An antibody Fv against a GAF domain-containing protein

The Fv covers a surface of the GAF domain-containing protein made of a short helical stretch, the edge of a sheet and the neighboring loops. Much of this surface is nonpolar side chain or exposed backbone, with an arginine and an aspartate among the loop residues. All structures here are computed, and each change in binding is a prediction about a modelled interface, not a measurement.

Target sequence: MGIYDVDFERGLVVNIAWSGYSAPSQPAFPMTQGLTARAIAGVRTVNAGNVADDSGYMTTFDSTRAEIIVPVLAHGHGDLVIGTLDVESEHLNAFDADAQALLEECARVLEAFWAESRLR

Starting design: VH: EVQLAESGGGLVQPGGSLRLSCAASGFDLRYYQMHWVRQVTGNGLEWVSTITSPGMAFYSDSVKGRFTVSRENAKNALFLQINGLRAGDTAVYYCARADVKAEQGFALWGRGTLVTVSS VL: DIQMTQSPSSLSASLGDRVTITCRASQTIDNYLNWYQQKPGKAPKLLIYGASKLQIGVPSRFSGSGSGTDFTLTISSLQPEDFATYYCQQTDDVASITFGQGTRLEIK

The predicted pose of the binder on its target:
């Protein structure tokens, strides 16, 4: 699981926290790249049950089979995307509707905390 | 009051250029996904360009390489630089704001600005 | 690009009629479909988003249904202010947004 910051000035998505087996192999990458770009541009969750079916996928880990990306919005600032939650699994279809709803709730909590912290 | 107001349209010769402007009032434009949509008189709507809140830009195939979308946060304005104009570019050009409360539906539109490319 | 095909291209109807307009996508777009109303000389107005959700301020006689490739806009009892052109729009491909060609609704 990774939490990423959207760096508007450099046009990058930058890892700021992670959990799991190892650190992301690509801790910063263009915001126009991969499934992350789709989540940012659509301002919505991208839930890829099989990453092999998605031509935009960039492999963070060779074992990845499924990935879900949830945008983190600036609290009180329209629909500005300031970050993402990115979870990868080696199991196909790892993120069902309940898992997606949970991660989206986590993103909502992060939005309130993150925006307040960055404003201070 | 929340509004969009387009300007910069006019009569131009083939191969010419214009810079269209979209002034936002009542909200901060930089926090929203913004779009350009055009309409030939008596015809349907055609999406032209999008700029996302982080600043990614997308273009329809019909304008790619000729049109450039941008914004100036200090002016609270969206711009469309339109180059290499042809007869098929004659249309009313609208700017529109997507809204997360409408799942990125275009909930706010300007009144449009007319671009006419003379033959 | 995802092509959006509306049917019919135009129709005539009387006040109080139930009117149905359809929109078909060339590939699945899940529920990422919007409906707009446009009157002559005016900008489009958002009616329906997410295939079936009513935009604030839009009368309840408007409804949307469908998912995947086949979508419907319904006006349950036609009013004088409903004579307009209607457009569907997909936002599934955020890099290449497309509209249907429009359906013109005229008074009979």
């Amino acid at each position: 699981m990774g939490i990423y910051d959207v760096d508007f000035e450099r046009g990058l998505v930058v890892n700021i926290a992670w959990s799991g087996y190892s650190a992301p192999s690509q801790p910063a990458f263009p915001m126009t790249q991969g499934l992350t770009a789709r989540a940012i541009a659509g301002v919505r969750t991208v839930n890829a049950g099989n990453v092999a079916d998605d031509s935009g996928y960039m492999t963070t880990f060779d074992s990845t089979r499924a990935e879900i990306i949830v945008p983190v919005l600036a609290h009180g600032h329209g629909d500005l995307v300031i970050g993402t939650l990115d979870v990868e699994s080696e199991h196909l279809n790892a993120f069902d509707a309940d898992a997606q709803a949970l991660l989206e709730e986590c993103a909502r909590v992060l939005e309130a905390f993150w925006a307040e912290s960055r404003l201070r | 009051e929340v509004q969009l107001a387009e300007s910069g349209g006019g009569l131009v010769q083939p191969g010419g250029s214009l810079r269209l402007s979209c002034a936002a009032s009542g909200f901060d434009l930089r926090y929203y996904q913004m779009h350009w949509v055009r309409q030939v008189t008596g015809n349907g709507l055609e999406w032209v360009s999008t700029i996302t809140s982080p600043g990614m830009a997308f273009y329809s195939d019909s304008v790619k390489g000729r049109f450039t979308v941008s914004r100036e946060n200090a002016k609270n304005a969206l711009f469309l630089q339109i180059n290499g104009l042809r007869a098929g570019d004659t249309a009313v050009y609208y700017c529109a704001r997507a809204d997360v409360k409408a799942e990125q539906g275009f909930a706010l539109w300007g009144r449009g600005t007319l671009v006419t490319v003379s033959s | 690009d995802i092509q959006m095909t509306q049917s019919p291209s135009s129709l005539s109807a009387s006040l109080g009629d139930r009117v149905t307009i359809t929109c078909r996508a060339s590939q699945t777009i899940d529920n990422y479909l919007n409906w707009y109303q446009q009157k002559p000389g005016k900008a489009p107005k958002l009616l329906i988003y997410g295939a079936s959700k009513l935009q604030i301020g839009v009368p309840s006689r408007f409804s949307g249904s469908g998912s995947g490739t086949d979508f419907t806009l319904t006006i349950s009892s036609l009013q004088p202010e409903d004579f307009a052109t209607y457009y569907c729009q997909q936002t599934d491909d955020v890099a290449s947004i497309t509209f249907g060609q429009g359906t013109r609704l005229e008074i009979k």

Heavy-chain residues carry the prefix H:, light-chain residues L:, and target residues none. Numbering is sequential along each chain and follows no antibody scheme. Each trial is compared with the working design, the best found up to that point.

At the start, CDR-H1 lies along the H77–L80 segment, where H:Y31 makes backbone hydrogen bonds with D79 and L80. CDR-H2 covers F8, M31, T32, I40 and A41, and CDR-H3 reaches V43 and D79. The light chain meets A41, G42 and R44.

Trial 1. With H:D28P and H:P54T, the modelled interface is about as good as before. Position H:28 in CDR-H1 has no steady target contact as either residue. In CDR-H2, threonine rests against F8, M31 and I40 just as proline does, suggesting that this nonpolar patch accepts another compact side chain. The starting design remains the working design.

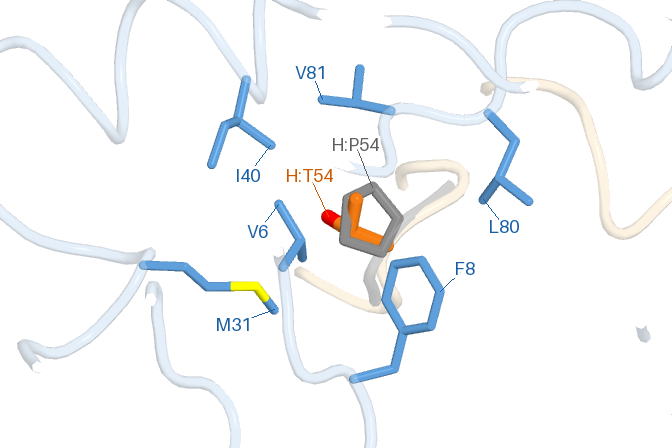
H:P54T beside V6, F8, M31, I40, L80 and V81, with the old side chain in gray, the new one in orange and target residues in blue. Each close-up shows one of several predicted models, with close polar atoms joined by dashes; the text counts only contacts that most of the models share.

Trial 2. H:Y32P and L:Y32W together are predicted to impair binding severely. The original heavy-chain tyrosine lies against G78, and the light-chain one, in CDR-L1, against R44. Proline may distort CDR-H1 and tryptophan may crowd the arginine, but the variant cannot be placed reliably enough to check either idea. Neither is kept.

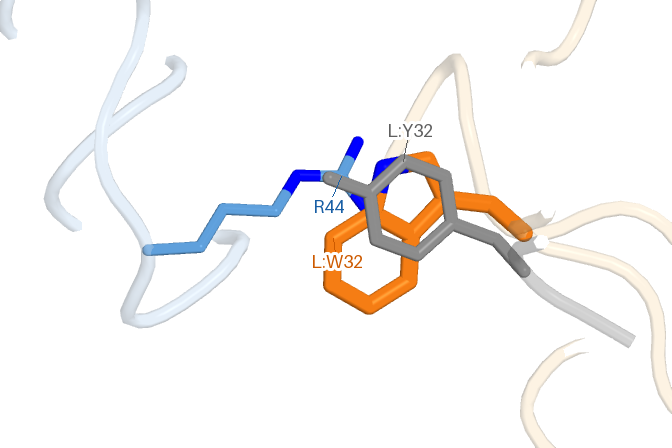
L:Y32W and target residue R44.

Trial 3. H:P54Y is paired with L:D92L, and the modelled interface deteriorates sharply. Tyrosine is much bulkier than the proline that fits against F8, M31 and I40, while leucine in CDR-L3 cannot form the aspartate's salt bridge with R44. Either could matter, and no dependable pose emerges to distinguish them. The pair is discarded.

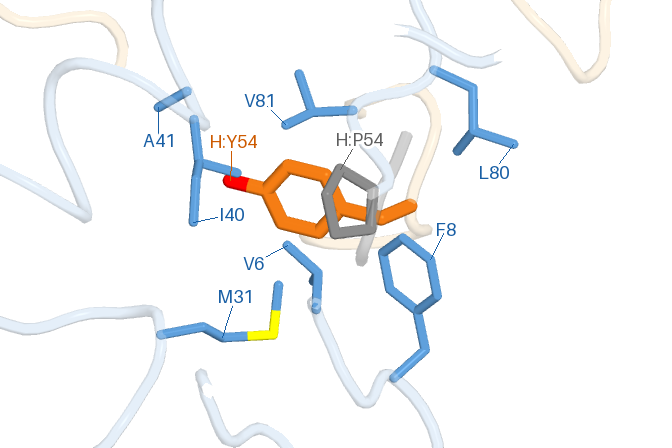
H:P54Y with V6, F8, M31, I40, A41, L80 and V81.

Trial 4. The replacements H:Q33S and H:Q104M are predicted to improve binding. Serine in CDR-H1 gives up the glutamine's hydrogen bond to the A41 backbone and makes no steady contact. Methionine in CDR-H3 loses a hydrogen bond to D79 but stays against V43, and nearby H:V100 gains contact with V43 and L73. Nonpolar packing around V43 plausibly outweighs the lost bonds, although the two replacements are not tested separately. Both enter the working design.

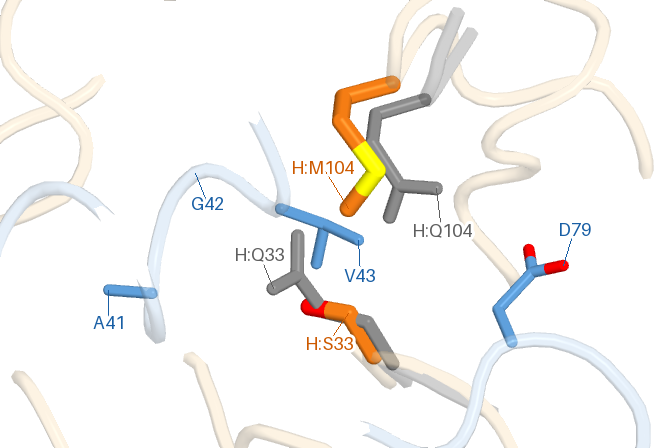
H:Q104M and H:Q33S near A41, G42, V43 and D79.

Trial 5. Combining H:F58Y, H:D99Y and L:Y32F causes a large deterioration in the modelled interface. One replacement adds a hydroxyl to the CDR-H2 ring that touches A41, and another removes one from the ring beside R44. The third puts a bulky aromatic in CDR-H3 in place of an aspartate close to the like-charged D79. The binding position becomes uncertain, leaving the cause unresolved, and none is retained.

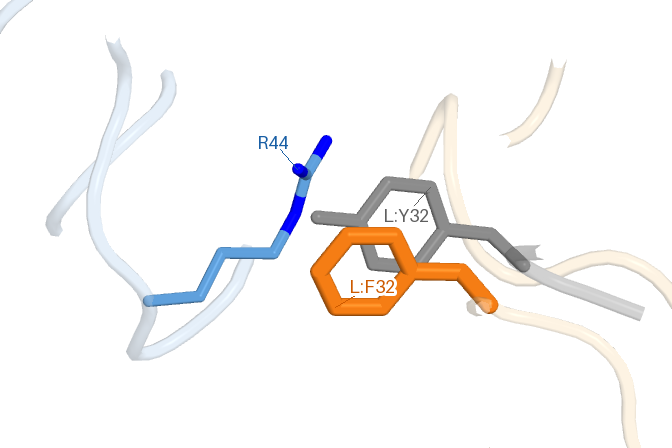
L:Y32F next to R44.

Trial 6. H:Y32D with H:D99P is predicted to impair binding. The tyrosine covers G78 and D79 in the working design, whereas neither new residue holds a steady contact. The Fv shifts: CDR-H2 picks up contacts with F8, T32 and L80, but H:Y31 loses its packing on L80 and its backbone bonds with D79 and L80. Loosening CDR-H1 appears to cost more than is gained by removing the charge at H:99. The working design stands.

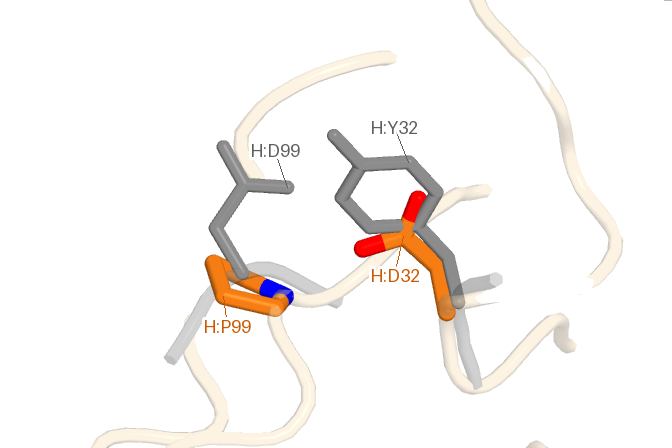
H:Y32D and H:D99P, with the old binder laid onto the new pose and no target residue close enough to draw.

Trial 7. Under H:G55K, H:D99R and L:T91V, the modelled interface deteriorates greatly. Lysine in CDR-H2 only grazes M31, as glycine does, and arginine forms no steady contact despite the opposite charge of D79. Valine in CDR-L3 preserves the backbone hydrogen bond to R44. CDR-H3 gains contacts with G42, R44 and G78, while H:Y32 leaves D79, H:V100 leaves V43 and H:S53 loses its bond to the V81 backbone. This exchange does not clearly explain so large a decline. All three are dropped.

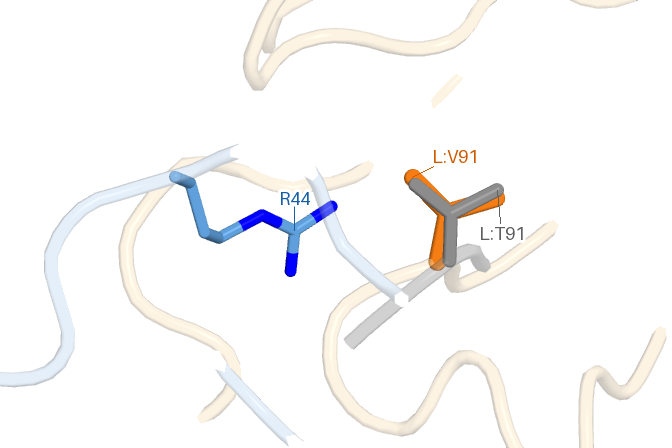
L:T91V beside R44.

Trial 8. H:Y32I, H:S53V and H:F58W are jointly predicted to impair binding heavily. Isoleucine removes the ring over G78 and D79, valine lacks the hydroxyl of a serine that bonds to the V81 backbone, and tryptophan enlarges the group facing A41. Without a trustworthy pose these remain possible causes only, and the set is rejected.

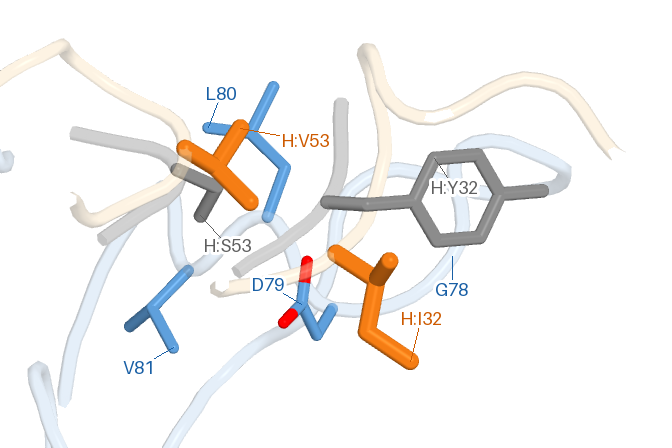
H:S53V and H:Y32I with G78, D79, L80 and V81.

Trial 9. The set H:Y32H, H:S53I and L:Y32E makes the modelled interface deteriorate markedly. Histidine offers G78 and D79 a smaller, more polar ring, and isoleucine adds branched bulk where serine fits against L80. Glutamate could in principle pair with R44, but it removes the aromatic face on which that residue rests. No convincing arrangement of the complex is found, and nothing is carried forward.

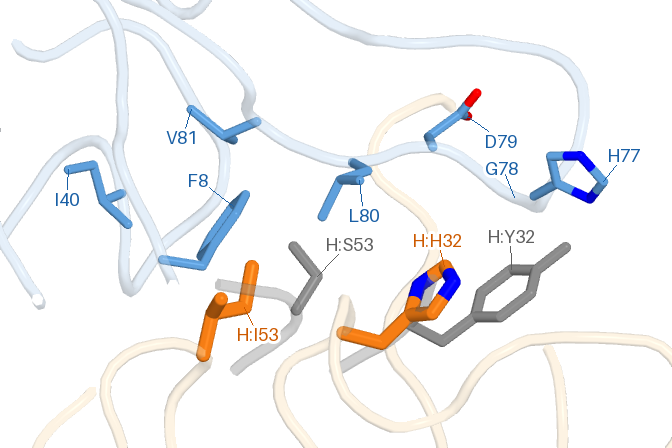
H:S53I and H:Y32H among F8, I40, H77, G78, D79, L80 and V81.

Trial 10. H:Y32I, this time with H:G55S and H:D99I, is predicted to impair binding substantially. The variant lacks the tyrosine over G78 and D79, the flexible glycine near M31 and the aspartate near D79, and its placement is unreliable. Every variant without H:Y32 fares worse, which suggests a role for that ring, though each also carries other changes. The working design is unchanged.

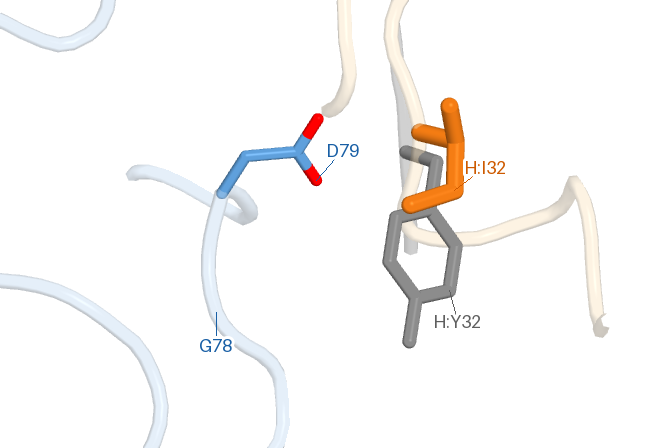
H:Y32I next to G78 and D79.

Trial 11. When H:F58D and L:V94S are introduced, the modelled interface deteriorates. Aspartate loses the phenylalanine's contact with A41, and serine in CDR-L3 still touches A41 but no longer G42. A new hydrogen bond from L:Y32 to R44 does not make up the difference. The small A41 and G42 probably suit nonpolar cover better than polar groups, and both replacements are set aside.

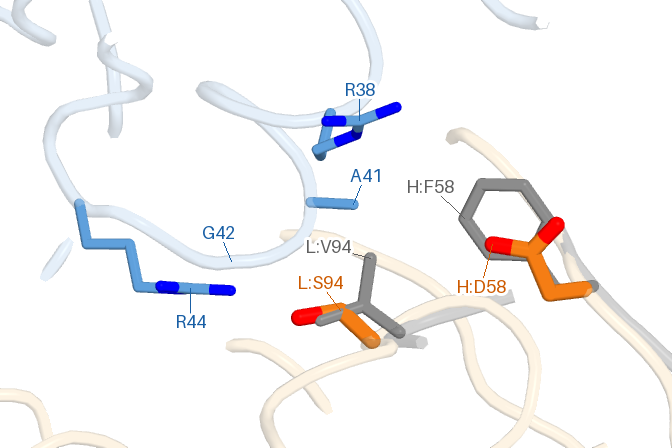
L:V94S and H:F58D near R38, A41, G42 and R44.

Trial 12. H:R30E, H:P54T and L:N31S leave predicted binding essentially unchanged. Glutamate in CDR-H1 gives up only a glancing contact with L80, and L:31 in CDR-L1 has no steady contact before or after. Threonine again preserves the packing on F8, M31 and I40. The bond from H:S53 to V81 disappears at no evident net cost. The working design stays as it is.

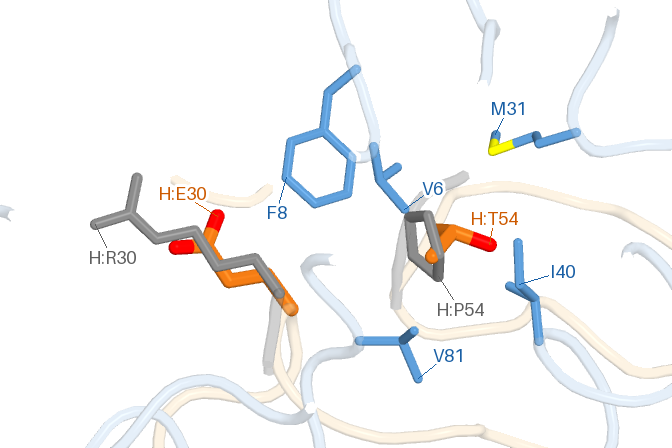
H:P54T and H:R30E with V6, F8, M31, I40 and V81.

Trial 13. For H:Y31R, H:M104W and L:T91W, the prediction is that binding is strongly impaired. Arginine replaces the ring lying against H77 and L80, while tryptophans take over from a flexible methionine at V43 and a small threonine at R44. Lost packing and crowding are both plausible, but the pose is too uncertain to show either. None is adopted.

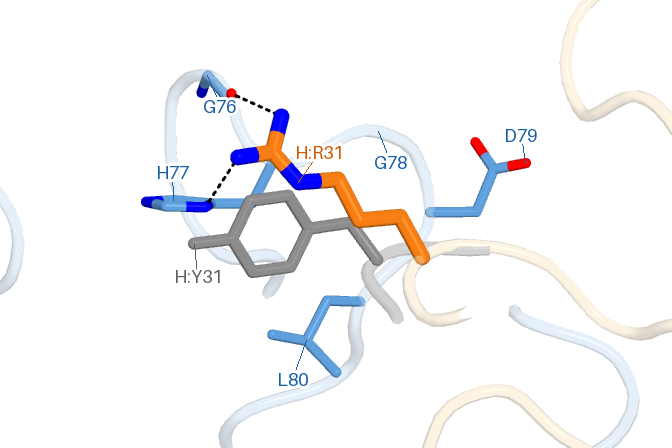
H:Y31R alongside G76, H77, G78, D79 and L80.

Trial 14. With H:P54T, H:G55L and H:V100A, the modelled interface improves. Threonine retains F8, M31 and I40, and leucine reaches F8 from a position where glycine merely brushes M31. Alanine loses L73 but keeps the packing on V43 and D79 and the backbone bond to D79. H:M104 extends onto G42, and H:S53 loses its bond to V81. Since H:P54T appears in two neutral trials, the gain more likely comes from the added cover on F8, the smaller residue in CDR-H3, or both. All three join the working design.

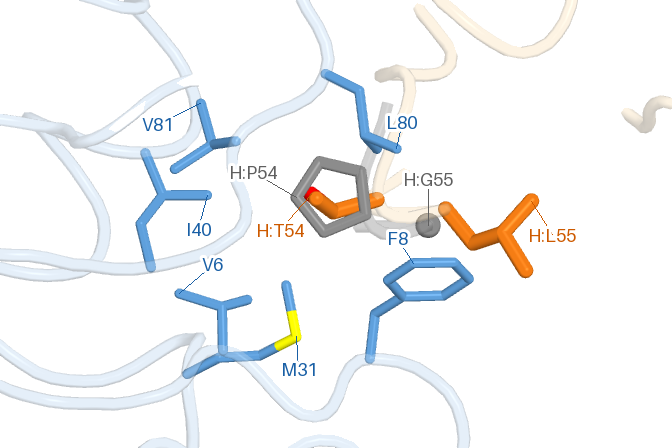
H:P54T and H:G55L with V6, F8, M31, I40, L80 and V81.

Trial 15. H:M104R and L:D92G are predicted to impair binding by a wide margin. Arginine still lies on G42 and V43 and adds a hydrogen bond to the G42 backbone. Glycine makes a backbone bond to R44, which the aspartate by now scarcely touches. However, H:A100 loses its packing on V43 and D79, and H:Y32 comes away from D79. A charged group at H:104 may unsettle this packing, though the glycine could also contribute. Neither is kept.

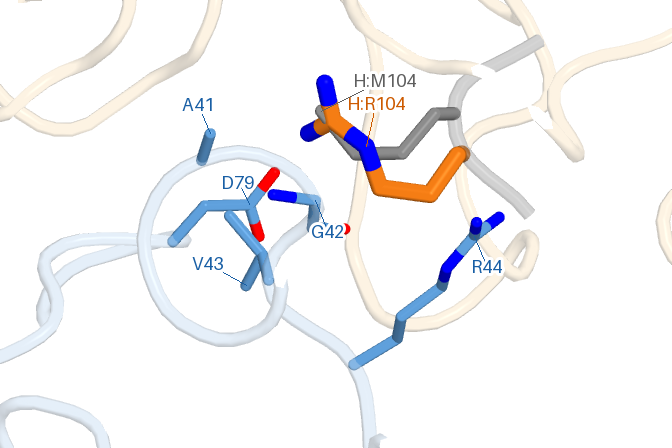
H:M104R with A41, G42, V43, R44 and D79.

The best design overall is that of trial 14, carrying H:Q33S, H:P54T, H:G55L, H:V100A and H:Q104M. It is predicted to bind far better than the starting design, with moderate confidence in the modelled interface.

Final design: VH: EVQLAESGGGLVQPGGSLRLSCAASGFDLRYYSMHWVRQVTGNGLEWVSTITSTLMAFYSDSVKGRFTVSRENAKNALFLQINGLRAGDTAVYYCARADAKAEMGFALWGRGTLVTVSS VL: DIQMTQSPSSLSASLGDRVTITCRASQTIDNYLNWYQQKPGKAPKLLIYGASKLQIGVPSRFSGSGSGTDFTLTISSLQPEDFATYYCQQTDDVASITFGQGTRLEIK

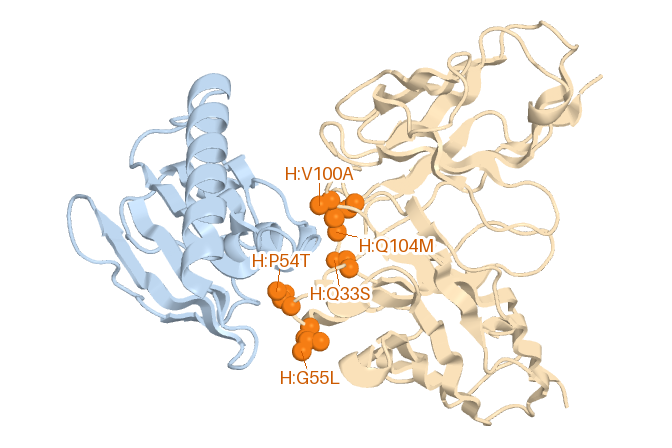
The whole final complex, with the target in pale blue, the binder in pale orange and side chains that differ from the start as orange spheres.

For this target, the predictions favor nonpolar cover supported by backbone hydrogen bonds, although no replacement is tested alone. The H77–L80 segment suits tyrosines at H:31 and H:32, with H:31 pairing to its backbone. The F8, M31 and I40 patch accepts compact proline or threonine at H:54, flanked in the best design by a small serine at H:53, leucine at H:55 and methionine at H:56. The A41–V43 stretch favors phenylalanine at H:58, valine at L:94, methionine at H:104 and a small nonpolar residue at H:100. R44 is held by the L:Y32 ring and the backbone of L:T91.

The predictions argue against removing the contacting tyrosines, adding large aromatics at H:54, H:58, H:104 or L:91, and placing charges against A41–V43. Extra hydrogen bonds do not appear to repay lost packing. Even H:D99, which looks unfavorable beside D79, is best left in place on this evidence, since every combination that replaces it is predicted to bind less well.